The binder covers a helical, largely nonpolar surface of a hemerythrin protein from Herbaspirillum. Several methionines lie along this patch, among small alanine and serine side chains, aromatic rings and a few charged groups. The binder is a 69-residue minibinder that meets it with three helices.

Target sequence: MSTSTQERIFAEIEEMVREHQLILEEFARLAVVPPAEFAPVYAGLLGRIEADFRAEESIMEQIDYPDLQNHLRDHAGLLGILHKARPYIDEGDMSFAEMIRASMPMMLVHHMNSMDMLLADAIARFITKDSEHGQ

Starting binder: SDEEADEQRREVFRQILGEDAEIDDEKFEKLKRIALRMLREVKEVLENGGDVDVILDLQKKFYKEVMKQ

Co-folded model of the target and the binder:
């Protein structure tokens, strides 16, 4: 059995899923950090989300993903919410921080199970098509 | 898959309500409807070029509704 094409497709999809799962785990970790550590942990998580979204956007450009603009809009919306909350978190408003902690993981689960699954399918088709034509 | 998404949703609700929270299927379906309504409302604001402050208010509403269950 030829395993190289299937293994590459599954590896790319698994990496995407794993990176998003790690972000969800980082949000869960925010629930247990002491109040004094919340702001710096939040800032680090925000930077990780930005880097992850940039990596996804780069892949979408490389494969000429047709739905790039809708995906960019969703990323900008999610990041906008996270950035809007940051001054309140930096000032120590923990009730605001708890609200963000409750809602943002749910929004990320939705994003991953809608837009990122479509992207994973497009990556798989791109890799398969490239293998066939690059021979 | 839908099953994997529901599993992730249950974990998020457990984090919101506490790790000891008991979430049976009936309660989970109520919580899921609340979450999906919030997501629809946020999507409508984003698609209409809406203010992020409106989205934060929708998230406050979501949190309050979940905590009442």
């Amino acid at each position: 059995m030829s395993t190289s094409t299937q293994e590459r497709i599954f590896a790319e999809i698994e990496e995407m899923v794993r990176e998003h799962q790690l972000i969800l785990e980082e949000f869960a970790r925010l629930a247990v950090v002491p109040p004094a550590e919340f702001a710096p942990v939040y800032a680090g998580l925000l930077g990780r989300i930005e880097a992850d979204f940039r990596a996804e956007e780069s892949i979408m450009e490389q494969i000429d993903y047709p739905d790039l603009q809708n995906h960019l809009r969703d990323h900008a919306g999610l990041l906008g919410i996270l950035h809007k909350a940051r001054p309140y978190i930096d000032e120590g408003d923990m009730s605001f921080a708890e609200m963000i902690r409750a809602s943002m993981p749910m929004m990320l689960v939705h994003h991953m199970n809608s837009m990122d699954m479509l992207l994973a399918d497009a990556i798989a088709r791109f890799i398969t098509k490239d293998s066939e034509h690059g021979q | 898959s839908d099953e994997e998404a529901d599993e992730q949703r249950r974990e998020v609700f457990r984090q919101i309500l506490g790790e000891d929270a008991e979430i049976d299927d009936e309660k989970f379906e109520k919580l899921k409807r609340i979450a999906l309504r919030m997501l629809r409302e946020v999507k409508e604001v984003l698609e209409n070029g809406g203010d992020v402050d409106v989205i934060l208010d929708l998230q406050k509403k979501f949190y309050k509704e979940v905590m009442k269950q």

Every structure and outcome here comes from computation, with no affinity measured in an experiment. Each design makes one or two changes to the baseline, the best binder so far, and those changes carry forward only if that design becomes the new baseline.

## Design 1: Q59K

Q59, on the binder's third helix, rests against target S103 and hydrogen-bonds to it. Can lysine take its place?

Prediction: The design is predicted to bind more weakly, and no reliable bound arrangement emerges. Lysine cannot accept a hydrogen bond as glutamine can, and its charge is probably costly in these nonpolar surroundings.

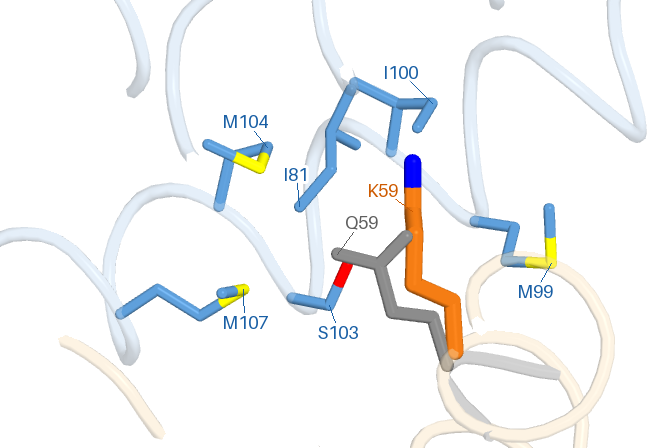
Q59K overlaid on the baseline pose, with the old side chain in gray, the new one in orange and target residues, including S103 and M107, in blue. The close-ups each come from a single predicted structure, whose polar contacts are dashed; the text counts only contacts that most of the models share.

## Design 2: A35F and L56V

A35 on the binder's second helix touches target M106, while L56 on the third meets target K84 and F96. What happens when the first grows and the second shrinks?

Prediction: Predicted binding is reduced, and the binder's placement is uncertain. The ring may crowd M106, or valine may fall short of F96, but the pair does not separate these effects.

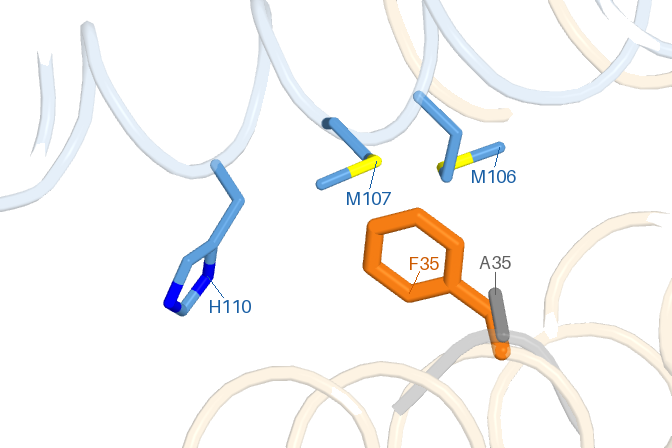
A35F overlaid on the baseline pose beside target M106, M107 and H110.

## Design 3: V12A and L56A

V12 on the binder's first helix lies against target P105 and M106, and L56 touches target K84 and F96. Is alanine enough at both positions?

Prediction: The pair is computed to be unfavorable, with no dependable pose. Both changes remove branched hydrocarbon, likely leaving less of the target's nonpolar surface covered.

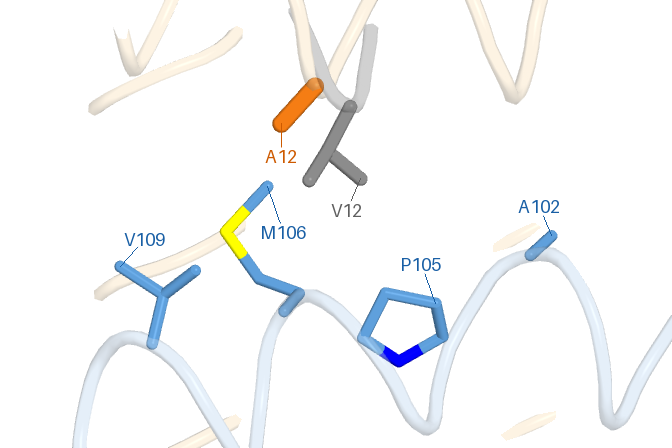
V12A overlaid on the baseline pose near target P105, M106 and V109.

## Design 4: Q15M and Q59H

Q15 on the first helix touches target A28, and Q59 hydrogen-bonds to target S103. How do methionine and histidine compare with these glutamines?

Prediction: Predicted binding is essentially unchanged, so the baseline stays. M15 keeps A28 and adds target P105. H59 touches target I81, S103 and M107 but lacks the hydrogen bond, so extra packing may be offsetting a lost polar interaction.

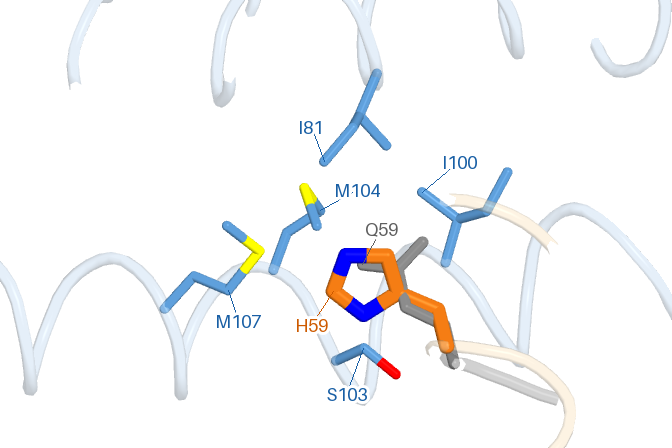
Q59H among target I81, S103 and M107.

## Design 5: I16M and I55E

I16 on the first helix sits against target A102, and I55 on the third against target I81. What do a flexible methionine and a charged glutamate do here?

Prediction: This binder is predicted to bind worse and has no well-defined position on the target. Placing a carboxylate against nonpolar I81 is a plausible cost, though I16M may also contribute.

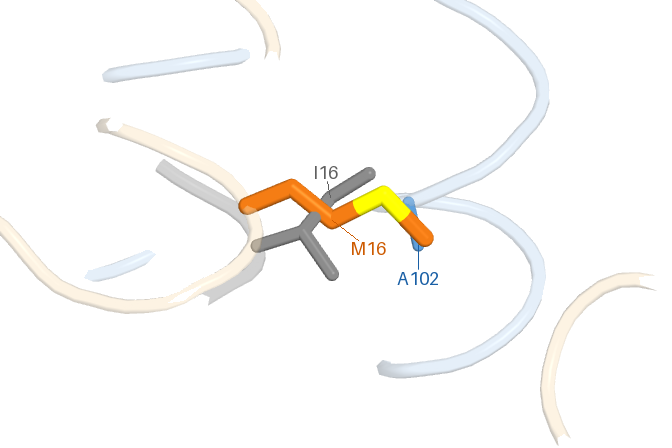
I16M overlaid on the baseline pose next to target A102.

## Design 6: I16A

Binder I16 has only the small target residue A102 as its partner. Does trimming it to alanine matter?

Prediction: Predicted binding is reduced, and the modelled complex is uncertain. A methyl group probably cannot fill the space that isoleucine occupies beside A102.

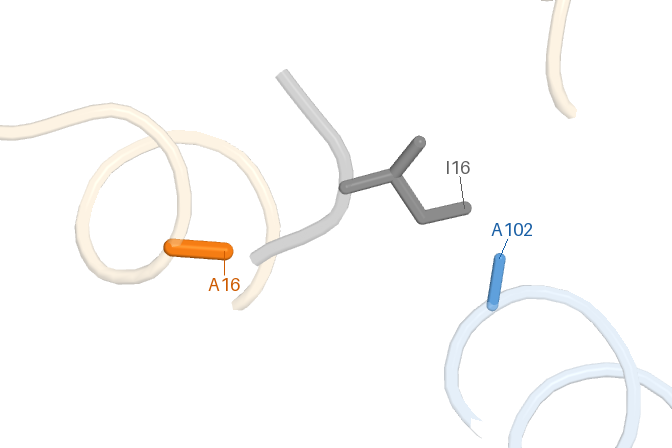
I16A overlaid on the baseline pose, with target A102.

## Design 7: R9Y and D57K

R9 on the first helix lies against target M106, while D57 on the third makes no consistent contact with the target. What follows from a ring at one and a charge reversal at the other?

Prediction: Predicted binding is greatly improved, and both changes enter the baseline. Y9 keeps M106, reaches target V109 and hydrogen-bonds to target H110. Tyrosine seems suited to this spot, offering a ring to the nonpolar residues and a hydroxyl to the histidine. K57 has no regular partner either, but an effect through charge or helix stability cannot be excluded.

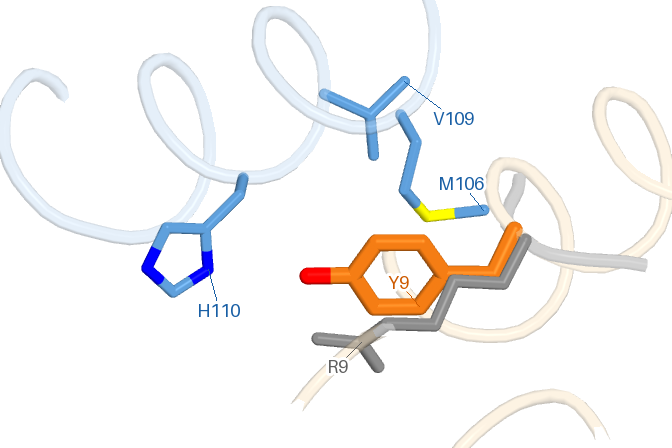
R9Y with target M106, V109 and H110.

## Design 8: V42Q and F62L

V42 on the second helix just grazes target M107, and F62 on the third rests on target S103 and M106. Can they become a polar glutamine and a smaller leucine?

Prediction: The design is predicted to bind far more weakly, without a trustworthy pose. An amide may be poorly accommodated beside M107, and losing the ring may leave a gap.

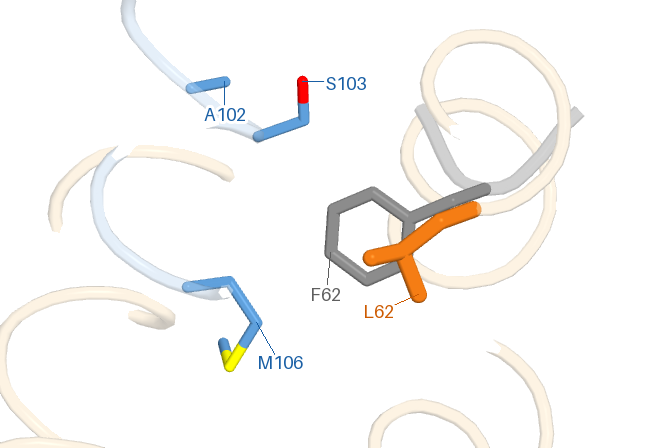
F62L beside target A102, S103 and M106.

## Design 9: M38V and I55T

M38 on the binder's second helix lies across target M106 and M107, and I55 meets target I81. How do two smaller, branched side chains fare?

Prediction: Together they are computed to be strongly unfavorable, and the binder cannot be placed reliably. Valine has less reach and threonine adds polarity, so either could weaken nonpolar packing. Both also tend to suit helices less well than the residues they replace.

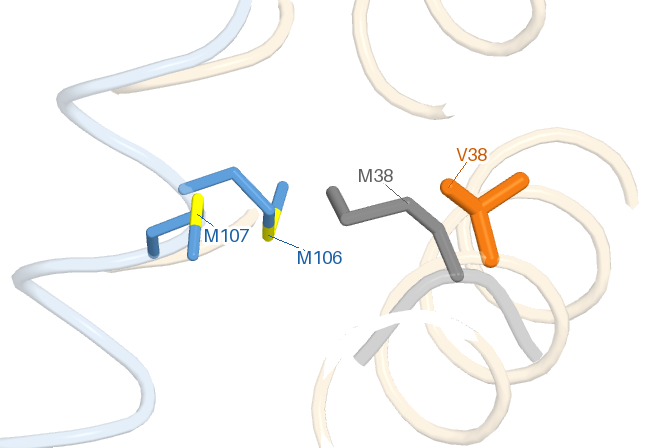
M38V next to target M106 and M107.

## Design 10: D53F

D53 on the third helix forms a salt bridge with target K84. What if an aromatic ring replaces the charge?

Prediction: Predicted binding is sharply reduced. F53 touches target Y88 and binder V42 settles against target M107, but the salt bridge is gone, as is a backbone hydrogen bond between binder Q15 and target R101. The new packing apparently does not make up for those polar interactions.

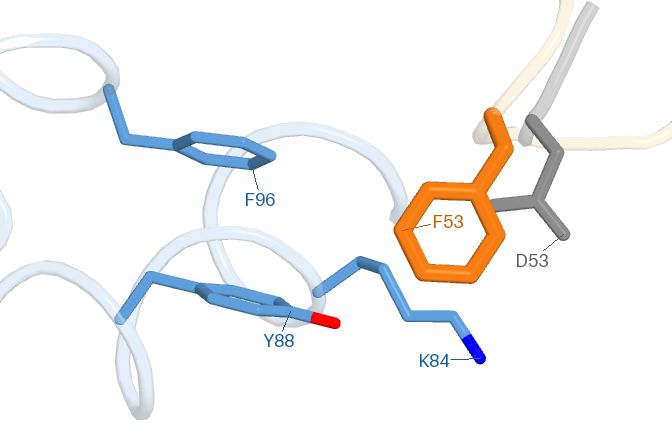
D53F with target K84, Y88 and F96.

## Design 11: Q59K

In the current baseline, Q59 hydrogen-bonds to target S103 and also touches target M107. Does lysine behave differently with Y9 and K57 present?

Prediction: The binder is predicted to bind much worse, again with no clear pose. Seeing a loss in both backgrounds suggests that the site itself is poorly suited to a positive charge.

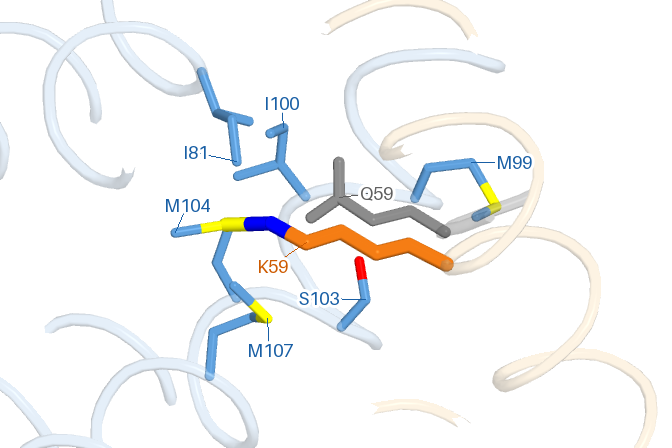
Q59K among target M99, S103 and M107.

## Design 12: L56F and Y63L

On the third helix, L56 touches target F96, and Y63 touches target E98 and A102. What happens when one position gains a ring and the other gives one up?

Prediction: The design is predicted to bind far more tightly and becomes the baseline. F56 nestles among target K84, A85, F96, M99 and I100, while L63 keeps A102. Binder V42 and Q59 pick up target M107 and M99, respectively.

Fuller packing around F56 is the likeliest explanation, although neither change is tested alone. The gain comes despite the loss of some contacts, including the salt bridge from binder D53 to K84, so that bridge appears dispensable in this setting.

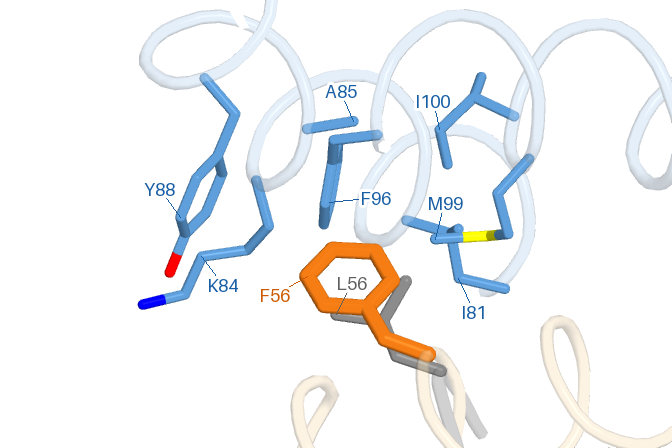
L56F surrounded by target K84, A85, F96, M99 and I100.

## Design 13: I16W

Binder I16 still rests against target A102. How does the much larger tryptophan fit?

Prediction: The change is computed to be highly unfavorable, leaving the bound arrangement unresolved. Since alanine also lowers predicted binding, this position seems to call for a medium-sized side chain.

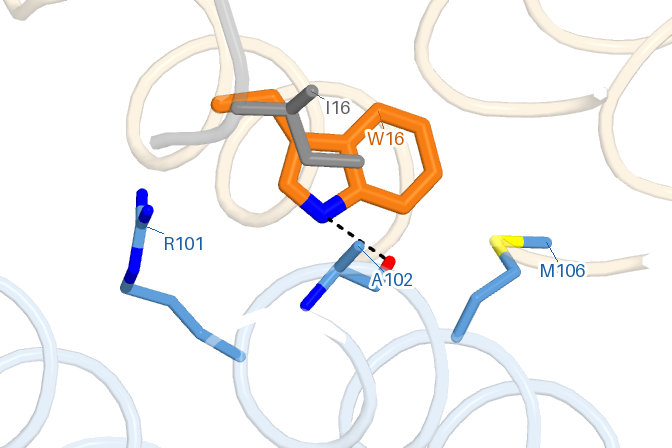
I16W near target R101, A102 and M106.

## Design 14: F13Q and I16W

Binder F13 touches target M106, one helical turn from where I16 meets target A102. Does tryptophan fare differently when the neighboring ring becomes glutamine?

Prediction: Predicted binding is again greatly reduced, with no convincing pose. Any room freed by Q13 seems insufficient, and it comes at the price of a nonpolar partner for M106.

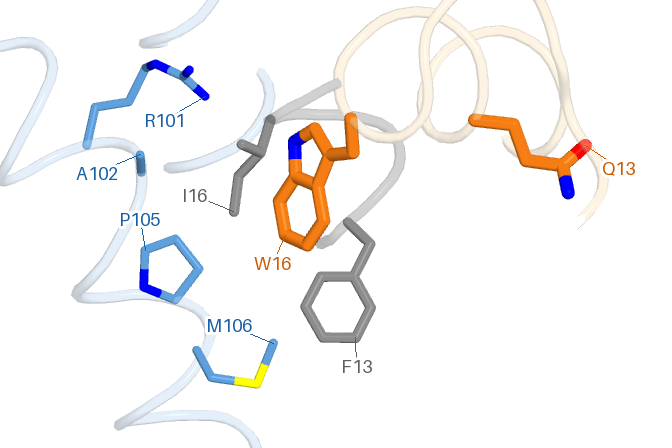
I16W and F13Q overlaid on the baseline pose near target R101, A102, P105 and M106.

## Design 15: F62W

Binder F62 now leans on target S103. What does a larger aromatic side chain do?

Prediction: The design is predicted to bind about as well, and the baseline keeps F62. W62 spans target A102, S103 and M106, but binder M38 loses touch with target M107. The gain and loss may roughly cancel.

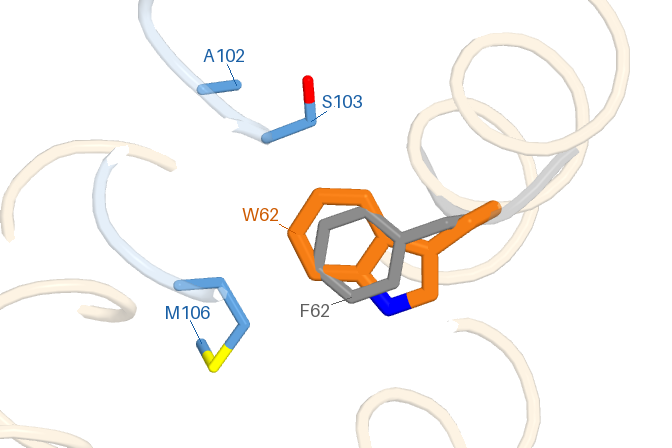
F62W with target A102, S103 and M106.

## Design 16: L46Q

L46 on the second helix lies against target G77. How does a polar side chain compare at this spot?

Prediction: Predicted binding is improved, and L46Q joins the baseline. Q46 hydrogen-bonds to the backbone of G77. Glycine has no side chain to shield its backbone, which likely makes an amide a good partner. Elsewhere, binder Q59 gains target M107 and L63 gains target S103, while I16 slips away from target A102.

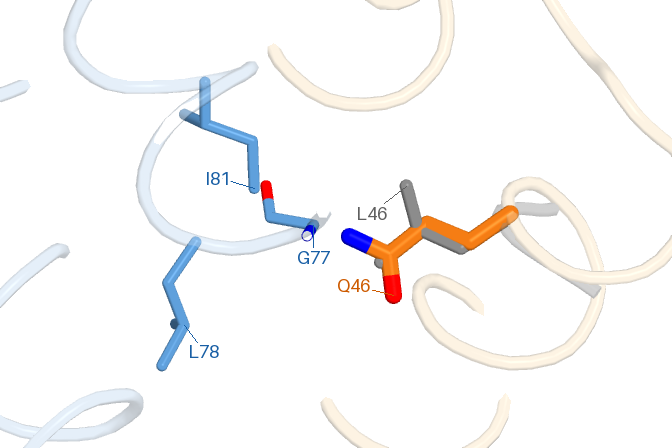
L46Q beside target G77, L78 and I81.

## Design 17: V12I

Binder V12 sits on target P105 and M106. Does one more carbon make a difference?

Prediction: Predicted binding is about the same, so V12 stays. I12 adds target V109, and a few contacts form elsewhere. However, binder Y9 loses its packing and hydrogen bond with target H110, and Q59 loses target M107, which probably evens out the exchange.

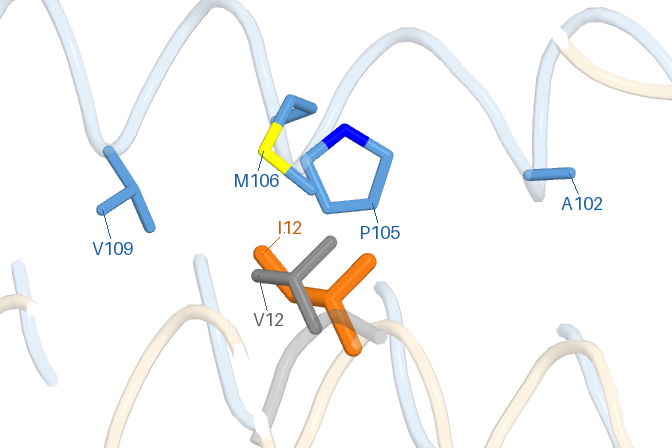
V12I with target P105, M106 and V109.

## Design 18: F56M and L63R

Binder F56 contacts target K84, A85, F96, M99 and I100, while L63 covers target M99, A102 and S103. Can methionine and arginine fill these roles?

Prediction: This pair is predicted to bind much more weakly. M56 no longer reaches I100, and R63 keeps A102 but trades M99 and S103 for target E98. Thinner packing at either position could explain the drop.

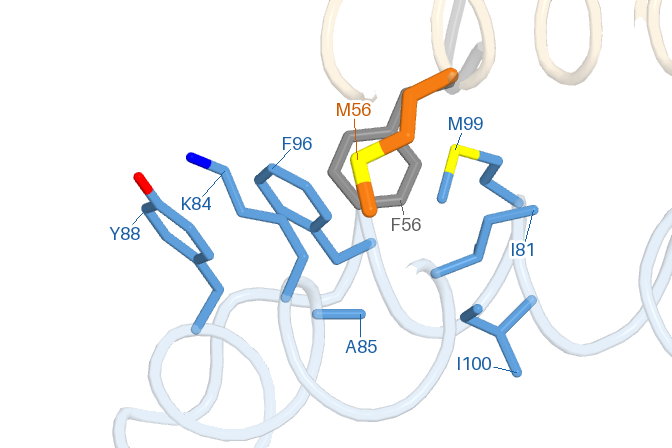
F56M among target K84, A85, F96, M99 and I100.

## Design 19: F13Y and V52L

Binder F13 touches target M106, and V52 on the third helix meets target I81 and K84. What comes of adding a hydroxyl to one and a carbon to the other?

Prediction: The changes are computed to be unfavorable. The binder shifts, neither new residue holds a consistent target contact, and Y9, Q59 and L63 each lose some packing. One or both sites may have little room for a different shape.

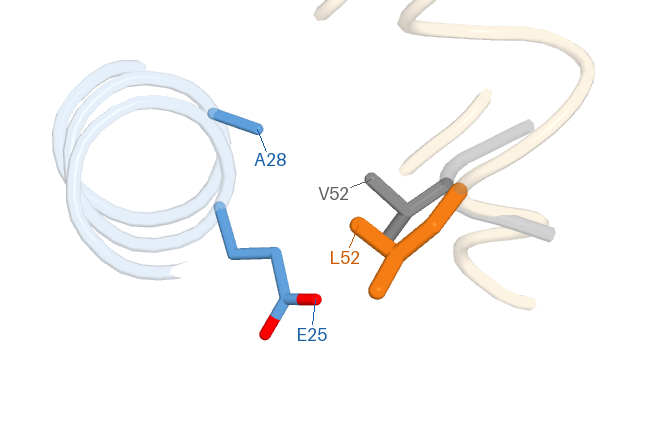
V52L with target E25 and A28, the old binder overlaid on the new pose.

## What the predictions favor

The best binder overall is design 16, carrying R9Y, L46Q, L56F, D57K and Y63L. It is predicted to bind far better than the starting binder, and its interface is modelled with confidence.

Final binder: SDEEADEQYREVFRQILGEDAEIDDEKFEKLKRIALRMLREVKEVQENGGDVDVIFKLQKKFLKEVMKQ

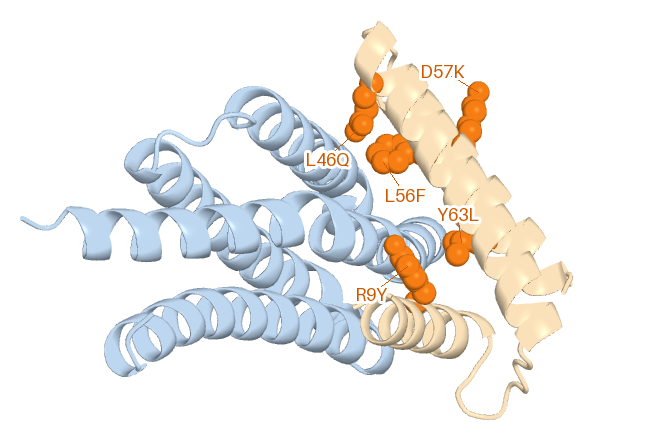
The whole final complex, with the target in pale blue, the binder in pale orange and side chains that differ from the start as orange spheres.

The predictions favor close nonpolar packing over the target's methionines. Binder V12, F13, A35 and F62 gather around target M106, while M38, L39 and V42 cover target M107. Nearby, aliphatic V52 and I55 meet target I81. A phenylalanine at binder position 56, reaching target F96, M99 and I100, is favored in combination with leucine at 63.

Polar groups are favored where they have a specific partner: binder Q46 with the backbone of target G77, neutral Q59 with target S103, and Y9, introduced alongside K57, with target H110. Binder Q8 also hydrogen-bonds to target N113, though no design tests it.

The single changes argue against lysine at 59, phenylalanine in place of D53, and very small or very large residues at 16. With less certainty about the individual positions, the paired changes argue against shrinking the nonpolar side chains or adding polarity opposite target I81, M106 and M107. Extra bulk brings no predicted benefit at 12 or 62, where new contacts come at the expense of existing ones.